A phenylalanine on a loop of this S1 motif domain-containing protein offers its ring to both chains of an antibody Fv, the binder examined here. Because the structures are modeled and the outcomes computed, every effect on binding is a prediction, not a measurement.

Target: MTTQLAREQLAQAYPCGTNVSGTVTITPQFGVFVQLDGFPDDVLALLEIVHIPNLNYQHYPNDFPIGARIEATVLGWTENSGQVRLTQLNHQNQLLVE

Starting binder: VH: QVQLTESGPGLVAPSQSLSITCTVSGFSLTRTLDHWVRQPPGKGLEWLVVIYHNGYKLYNSALKSRLSISKDNSKSQVFLKMNSLQTDDTAMYYCARITLMEYWGQGTTLTVSS VL: DIELTQSPATLSVTPGDSVSLSCRASQSVEIELHWYQQKSHESPRLLIKYATIRESGIPSRFSGSGSGTDFTLSINSVETEDFGMYFCQQGMGLPLTFGGGTKLEIK

A model of the two together, with the target as the first chain:
């Protein structure tokens, strides 16, 4: 089990904007969980479907089979360095805030 | 700061149609999913439909024949229509959004009565 | 449809007590189980997503656990503002479904 200190250290090493790679583990209806390379198993990383460009929603999750390799960028960390949030949107397509 | 506000007719006769609107105020996020959920008085929650930011839709299959959903991104509005209303459609109707149902509106009451 | 069975239907407690609310799914939902609080005359409020993750702004006295079919919402040292209804919700299968709720009330 990863300690709070270890989580905080990971968050400092992998801030928003860091490029990461990992393996698809679970594909809930509205997001993809990823085991990030080099991360403890209990530090979850989530790529929500709104952060996947050009996703064919009717065929989801077929493009993300369990075990598949994905690349993403750290969007941020949840409160208390609980989980990683990922994005595959580039900076021009990140959360379209007007 | 972000708020969702539902508006609808309040009271409708049986066999008529419901049209309700969810309006987002504050600032808008364009890559969201918009859900509709209803709650009969004193009862639990029933998910109705979701519309994705690009217009893709998923319906509760039990209600699909009576539901339609659309959105107008320029006005930050999502529209729900339900046909062939009966008294057991009486409920509070909520919109909820982002990816899951992180933000909920205040709800609008629909009463279906003669 | 995936059915979610919540137990107990009602919990009567004194502020300061710690409680556990159960949600059981009719088939595996893996970790796509979410918890909502609904106070009287209010809209639902997301507390916990993906079984264990507190939503932003939710006090640390709320925690979630479980996976697959058996899930628990724990409230450590209940406060007066915590009384109300609690619903679980699965997002693994369509239609999305909610549990019948647990009412947390003052003893």
């Amino acid at each position: 089990m990863t300690t709070q200190l270890a989580r905080e250290q990971l968050a400092q090493a992998y801030p928003c904007g860091t490029n990461v790679s990992g393996t698809v583990t679970i594909t809930p209806q509205f997001g993809v969980f990823v085991q990030l390379d080099g991360f403890p198993d209990d530090v979850l990383a989530l790529l929500e479907i709104v952060h996947i460009p050009n996703l064919n929603y009717q065929h989801y999750p077929n493009d993300f089979p369990i075990g598949a390799r994905i690349e993403a960028t750290v969007l941020g960390w949840t409160e208390n360095s609980g989980q990683v949030r990922l994005t595959q949107l580039n900076h021009q397509n990140q959360l379209l805030v007007e | 700061q972000v708020q969702l506000t539902e508006s609808g007719p309040g009271l409708v006769a049986p066999s008529q149609s419901l049209s309700i609107t969810c309006t987002v105020s504050g600032f808008s996020l364009t890559r969201t999913l918009d859900h509709w959920v209803r709650q009969p008085p004193g009862k639990g929650l029933e998910w109705l439909v979701v519309i994705y930011h690009n217009g893709y839709k998923l319906y509760n299959s039990a209600l699909k024949s009576r539901l339609s959903i659309s959105k107008d991104n320029s006005k930050s509005q999502v529209f729900l229509k339900m046909n062939s209303l009966q008294t057991d459609d009486t409920a509070m109707y909520y919109c909820a959004r982002i990816t899951l149902m992180e933000y909920w509106g205040q709800g609008t009451t629909l009463t279906v009565s003669s | 449809d995936i059915e979610l069975t919540q137990s107990p239907a009602t919990l009567s407690v004194t502020p300061g007590d710690s409680v556990s609310l159960s949600c059981r799914a009719s088939q595996s939902v893996e970790i796509e189980l979410h918890w909502y609080q609904q106070k009287s005359h209010e809209s639902p409020r997301l507390l916990i997503k993906y079984a264990t993750i507190r939503e932003s702004g939710i006090p640390s006295r709320f925690s979630g656990s479980g996976s697959g079919t058996d899930f628990t919402l724990s409230i450590n040292s209940v406060e007066t503002e915590d009384f109300g209804m609690y619903f679980c919700q699965q997002g693994m299968g369509l239609p999305l479904t909610f549990g019948g709720g647990t009412k947390l009330e003052i003893k």

The prefixes H: and L: mark the binder's heavy and light chains, and unprefixed residues belong to the target. Numbering is sequential along each chain and follows no antibody scheme.

At the outset that phenylalanine, Phe30, lies among H:Leu33, H:His35, H:Tyr52, H:Thr99 and L:Leu96. The binder's CDR-H2 loop gathers around Tyr57, while its light chain covers Ile26, Pro28, Phe33 and Leu46. Each design is made from, and compared with, the best so far, called the parent.

The first change, H:Y52Q, replaces a CDR-H2 tyrosine that rests against Phe30, Ile49 and Tyr57. With it present, the binder's hold is predicted to loosen greatly. The variant cannot be placed on the target with confidence, so its contacts are unknown. A flexible, polar glutamine is probably a poor substitute for a ring among these largely nonpolar neighbors.

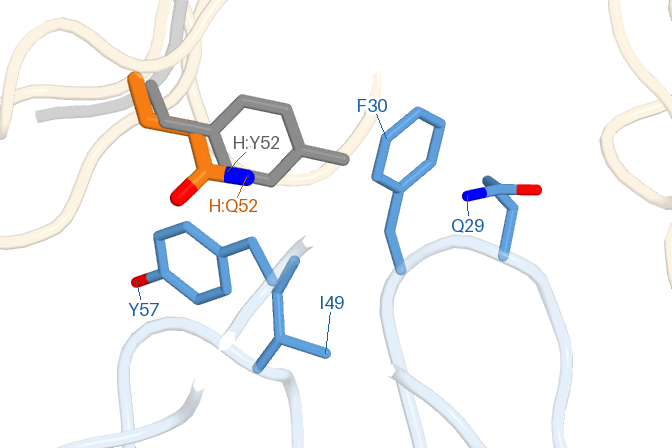
H:Y52Q overlaid on the parent's pose near Phe30, Ile49 and Tyr57, with the old side chain gray, the new one orange and target residues blue. Here and below, any dashes link polar atoms that lie close in one sampled model; a bond that most other predictions lack is treated as absent in the text.

The next design pairs H:R31G with L:I31L. In CDR-H1, H:Arg31 hydrogen-bonds to the Val50 backbone and leans on Leu89; in CDR-L1, L:Ile31 touches Ile26 and Phe33. The pair is computed to be highly unfavorable for binding. No reliable pose emerges. Glycine removes a whole side chain and leucine shifts a branch point, and either could spoil the fit.

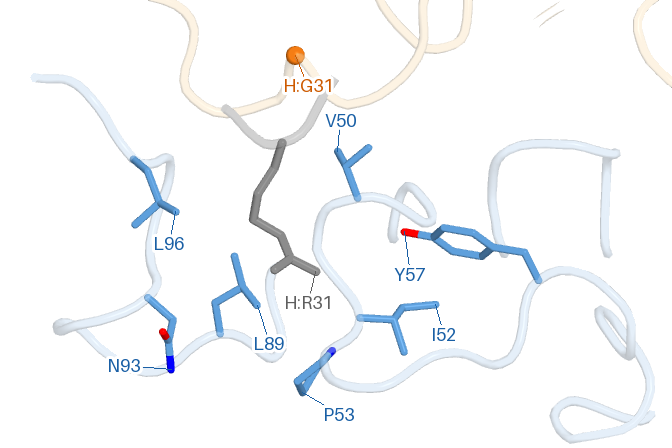
H:R31G overlaid on the parent's pose near Val50 and Leu89.

H:Y52H exchanges the ring beside Phe30, Ile49 and Tyr57, while H:L100F enlarges a CDR-H3 residue that has no lasting target contact. Relative to the parent, the changes weaken the predicted association. The binding geometry is uncertain. A smaller, more polar imidazole may fill the tyrosine's place poorly, though the new phenylalanine could also contribute.

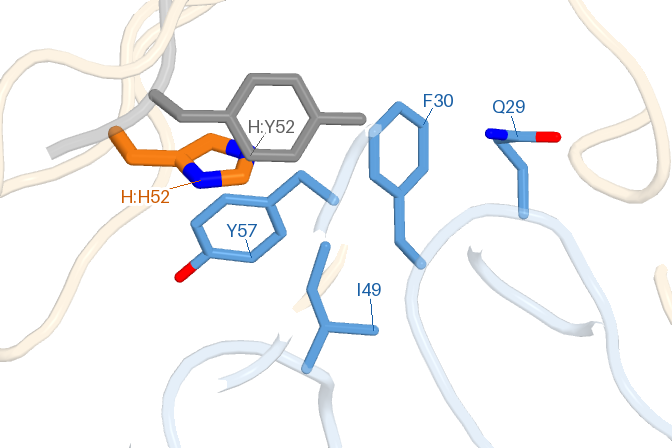
H:Y52H beside Phe30, Ile49 and Tyr57.

H:N54D converts a CDR-H2 amide lying against Tyr57 into a carboxylate. Grafting it onto the parent leaves the modeled grip about the same, and it is not kept. Aspartate still meets Tyr57, and elsewhere L:Gly91 gains a backbone hydrogen bond with Gln29. The similar shapes of the two side chains may explain the tolerance.

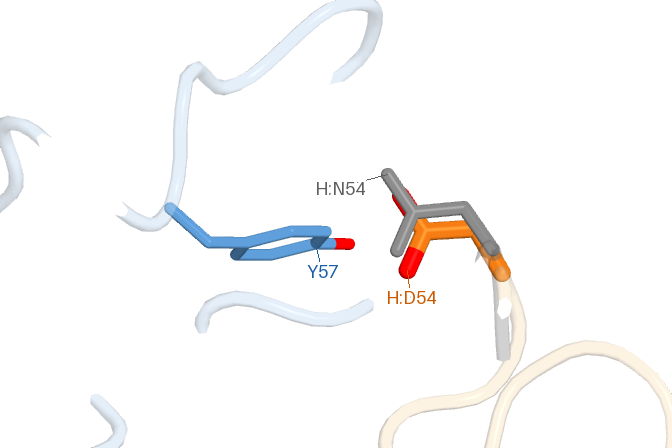
H:N54D beside Tyr57.

H:H53Y comes with H:I98G. In CDR-H2, H:His53 touches Val50 and Tyr57 and hydrogen-bonds to the latter, whereas H:Ile98 in CDR-H3 makes no persistent contact. Provided both changes are present, the hold is expected to tighten, and this design becomes the parent. H:Tyr53 repeats the histidine's contacts, and H:Gly98 finds no steady partner. The backbone bond between L:Gly91 and Gln29 appears, and H:Thr99 stops packing against Glu48. These contacts do not clearly explain the gain.

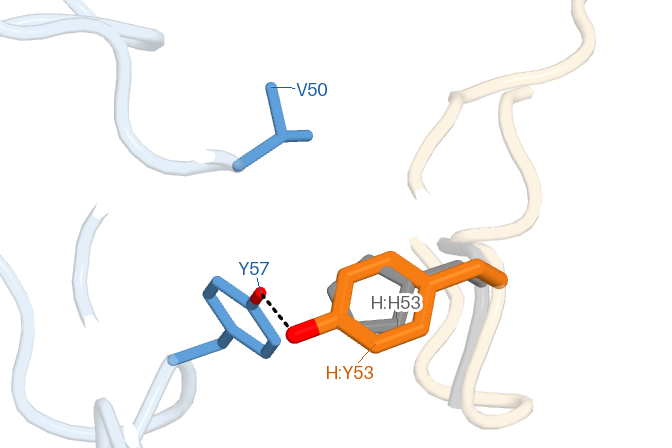
H:H53Y beside Val50 and Tyr57.

H:Y56R and L:Y50R turn two tyrosines into arginines. H:Tyr56 in CDR-H2 lies on Tyr57 and Gln58, and L:Tyr50 in CDR-L2 on Phe33, Leu46 and Arg85. The combination is predicted to be strongly unfavorable for binding. No dependable arrangement of the complex results. Lost aromatic packing is a plausible cause, as is added positive charge near Arg85, which already has L:Lys49 close by.

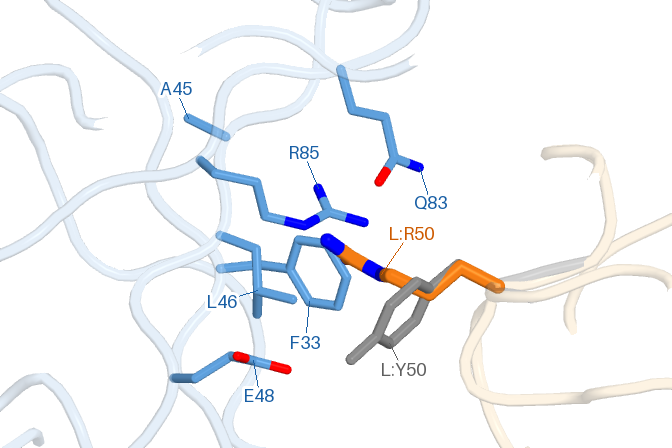
L:Y50R overlaid on the parent's pose near Phe33, Leu46 and Arg85.

L:G93S adds a small hydroxyl side chain to a CDR-L3 position with no regular target contact. Relative to the parent, it strengthens the computed association and is carried forward. The serine only grazes Gln29. So slight a contact suggests an indirect benefit, perhaps because serine restricts a loop that glycine leaves flexible.

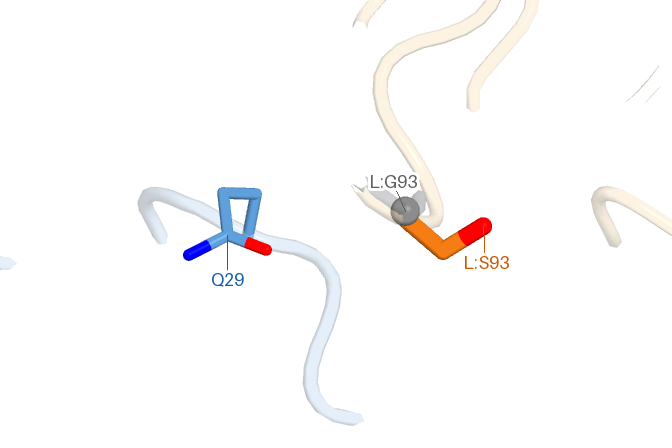
L:G93S beside Gln29.

L:E32R reverses the charge of a CDR-L1 residue resting on Pro28, and L:S93V replaces the serine at the edge of Gln29. Grafting both onto the parent sharply loosens its predicted grip. The new side chains cannot be located reliably. Arginine may be too long or unsuitably charged for its place, or the branched valine may crowd CDR-L3.

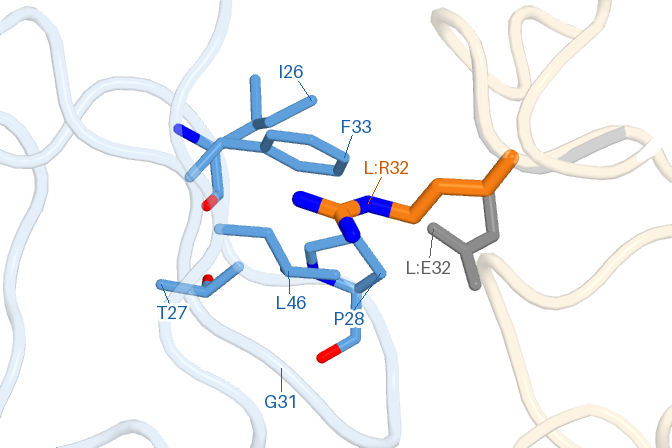
L:E32R overlaid on the parent's pose near Pro28 and Phe33.

H:N54D returns, now with L:E30V. The asparagine lies against Tyr57, and the CDR-L1 glutamate against Ile26. With both changes present, the hold is expected to loosen. Each new residue keeps its predecessor's partner, so the contacts offer little explanation. The aspartate's earlier neutrality casts suspicion on the short, branched valine, although that comparison involves a different parent.

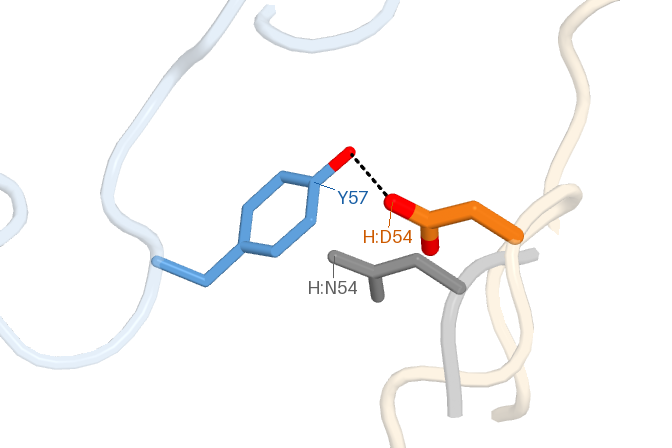
H:N54D with the target's Tyr57.

L:I31L is next combined with L:M92Y. In this parent L:Ile31 touches Phe33 and Leu44, and L:Met92 in CDR-L3 touches Pro28. The pair is modeled as very unfavorable for binding. It yields no trustworthy pose. Both designs containing L:Leu31 fare badly, hinting that isoleucine's shape matters, but neither isolates it, and a rigid tyrosine may not fit where methionine can bend.

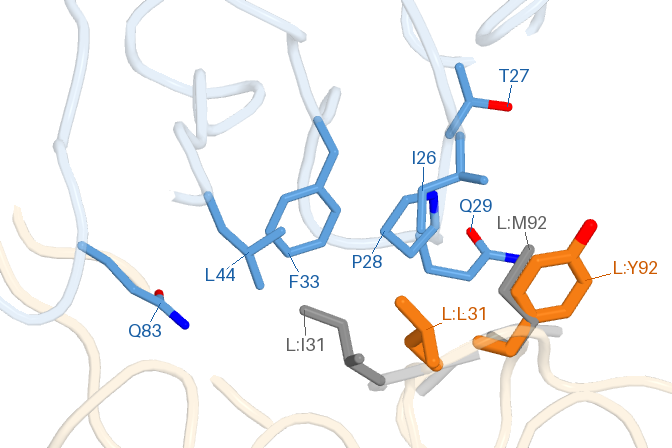
L:M92Y and L:I31L near Pro28, Phe33 and Leu44.

H:L58Y and L:E30Y introduce two tyrosines, one where a CDR-H2 leucine brushes Gln29 and one where the glutamate meets Ile26. Relative to the parent, they strengthen the predicted association, and both are kept. L:Tyr30 spans Ile26 and Phe33, while H:Tyr58 has no stable contact. Elsewhere, H:Glu102 no longer sits close to the like-charged Glu48. Broader coverage of the nonpolar patch and reduced repulsion are both plausible reasons, and neither change can take sole credit.

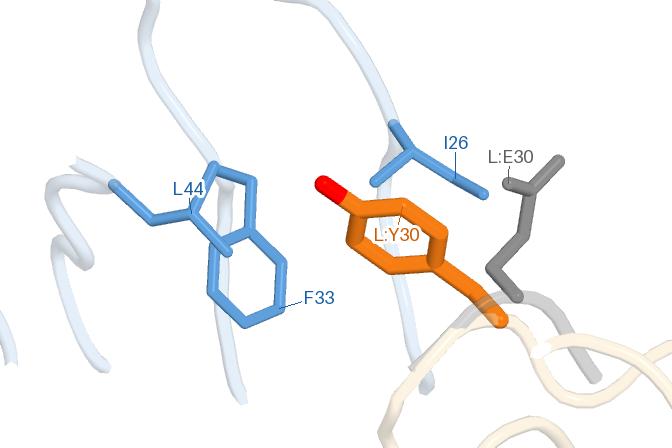
L:E30Y near Ile26, Phe33 and Leu44.

H:Y52F removes the hydroxyl from a ring now touching Ile49 and Tyr57, and H:N54D again alters the asparagine against Tyr57. Grafting them onto the parent loosens its computed grip. H:Phe52 reaches Phe30, Ile49, Val50 and Tyr57, but H:Asp54 scarcely meets Tyr57. New contacts join H:Arg31 to Val97, H:Thr99 to Glu48 and H:Tyr58 to the Tyr57 backbone. Meanwhile, packing is lost between H:His35 and Phe30, H:Tyr53 and Tyr57, and L:Tyr50 and Arg85. The interface seems to shift at a net cost, so more neighbors for one residue need not mean a better fit.

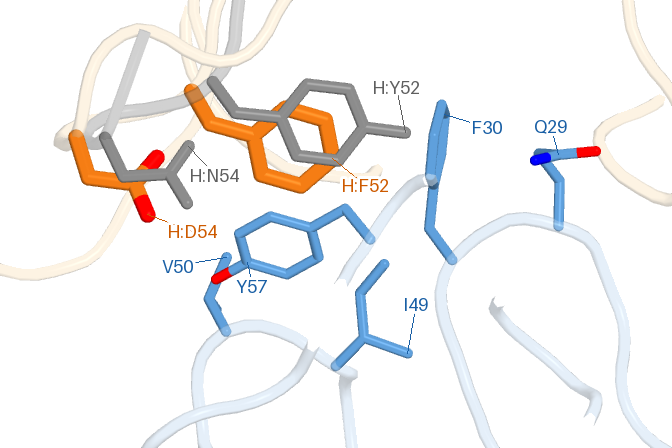
H:Y52F and H:N54D near Phe30, Ile49, Val50 and Tyr57.

L:R54S accompanies L:M92T. L:Arg54 in CDR-L2 only skims Glu79 and Asn80, whereas L:Met92 now lies against Ile26 and Pro28 and shares a backbone hydrogen bond with Gln29. Provided both changes are present, the hold is predicted to loosen greatly. The complex has no well-defined pose. Threonine lacks methionine's reach and branches next to the backbone, which could disturb both packing and bond, though losing the arginine may matter too.

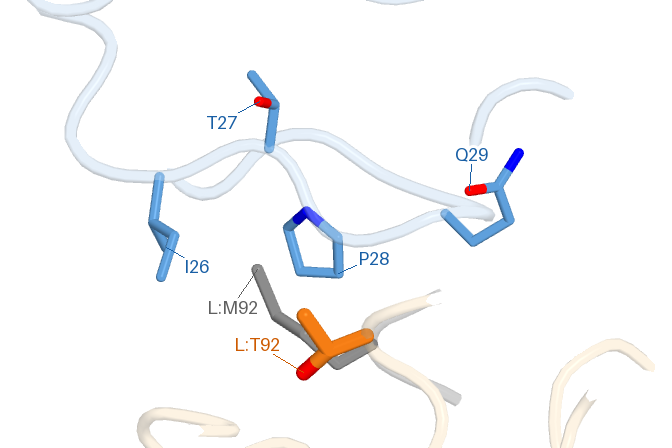
L:M92T near Ile26, Pro28 and Gln29.

H:Y56M and L:Y30G replace one ring lying on Tyr57 and Gln58 and another covering Ile26 and Phe33. Together they are computed to be highly unfavorable for binding. The binder's placement becomes uncertain. Methionine offers no flat face and glycine no side chain, so two separate patches probably lose support at once.

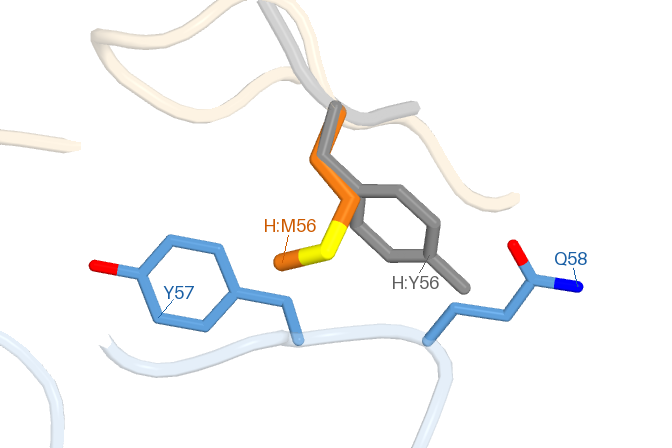
H:Y56M overlaid on the parent's pose near Tyr57 and Gln58.

L:E32Q neutralizes the glutamate on Pro28, and L:R54K swaps the basic group at the fringe of Glu79 and Asn80. Relative to the parent, they greatly weaken the modeled association. There is no credible pose to explain why such conservative changes cost so much. The carboxylate or the guanidinium may do more than its target contacts reveal, perhaps by organizing the light-chain loops.

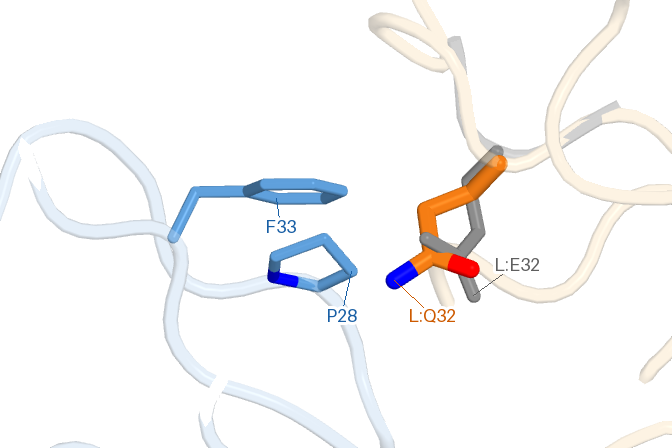
L:E32Q overlaid on the parent's pose near Pro28 and Phe33.

H:Y53H restores histidine where the tyrosine both touches and hydrogen-bonds to Tyr57. Grafting it onto the parent leaves the predicted grip essentially unchanged, and the tyrosine stays. Histidine makes the same interactions, and H:Tyr52 regains contact with Phe30. Either polar ring appears to serve, which suggests that H:I98G contributes to the earlier paired gain, although the background now differs.

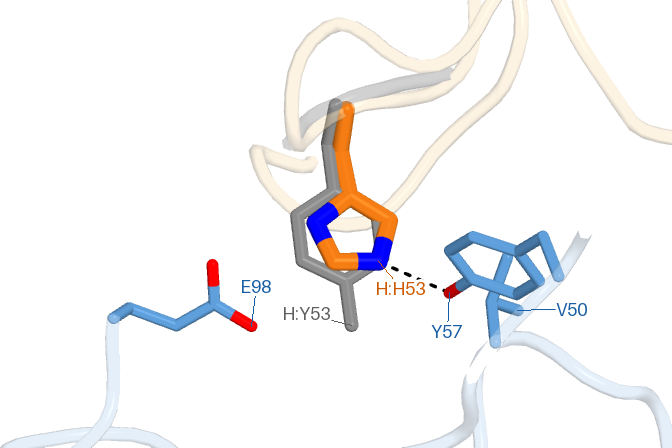
H:Y53H near Val50 and Tyr57.

H:R31Y puts a ring in place of the arginine lying along Val50 and Leu89. With this change present, the hold is expected to loosen. Tyrosine keeps both partners and adds Leu95 and Leu96. H:Tyr52 meets Phe30 and H:Thr99 packs against Glu48, but H:Glu102 also returns to the vicinity of Glu48. That repulsion, or the loss of positive charge, may outweigh the added packing.

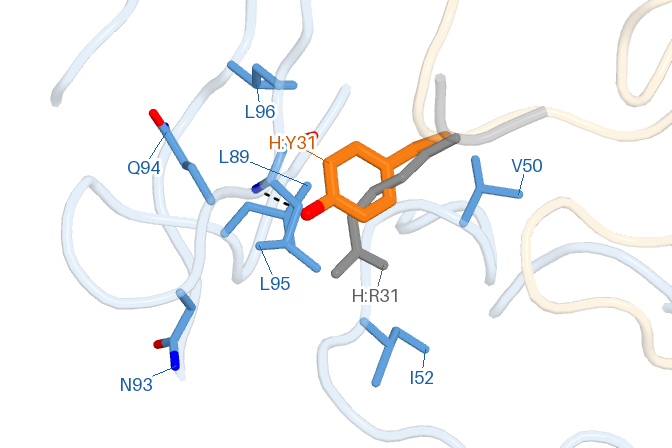
H:R31Y near Val50, Leu89, Leu95 and Leu96.

The best design overall carries H:H53Y, H:L58Y, H:I98G, L:E30Y and L:G93S. It is predicted to bind far better than the starting Fv, and its interface is modeled with confidence.

Final binder: VH: QVQLTESGPGLVAPSQSLSITCTVSGFSLTRTLDHWVRQPPGKGLEWLVVIYYNGYKYYNSALKSRLSISKDNSKSQVFLKMNSLQTDDTAMYYCARGTLMEYWGQGTTLTVSS VL: DIELTQSPATLSVTPGDSVSLSCRASQSVYIELHWYQQKSHESPRLLIKYATIRESGIPSRFSGSGSGTDFTLSINSVETEDFGMYFCQQGMSLPLTFGGGTKLEIK

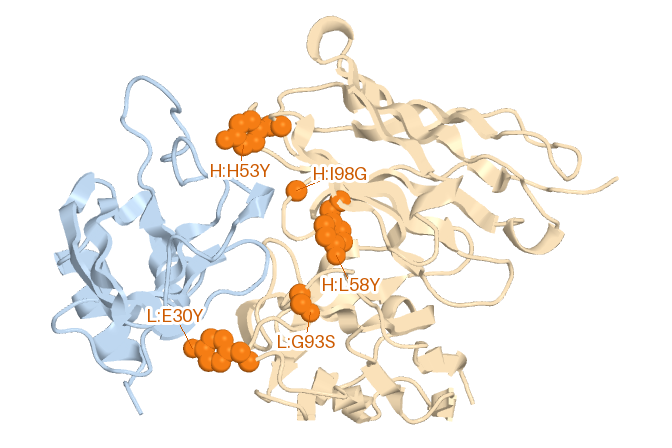
The final complex, with the target pale blue, the binder pale orange and the side chains that differ from the start as orange spheres.

The predictions favor a binder that surrounds Phe30 with H:Leu33, H:His35, H:Thr99 and L:Leu96 and meets Tyr57 with aromatic rings. H:Tyr52 and H:Tyr56 are the preferred residues there, while H:Tyr53 and H:His53 serve equally as a hydrogen-bonding ring. Beside Val50 and Leu89, the long, basic H:Arg31 is favored.

On the light chain, the predictions favor broad aromatic and aliphatic cover for Ile26, Pro28, Phe33, Leu44 and Leu46, supplied by L:Tyr30, L:Ile31, L:Tyr50 and L:Met92, with L:Glu32 and L:Arg54 retained. Gln29 is held by backbone hydrogen bonds from L:Gly91 and L:Met92, next to the small, polar L:Ser93.

The changes to avoid appear to be removing the interface's rings, shortening its packed side chains and bringing like charges toward Glu48 or Arg85. Many of these preferences rest on paired changes, and the clearest are those tested singly, for H:Tyr52, H:Arg31 and L:Ser93.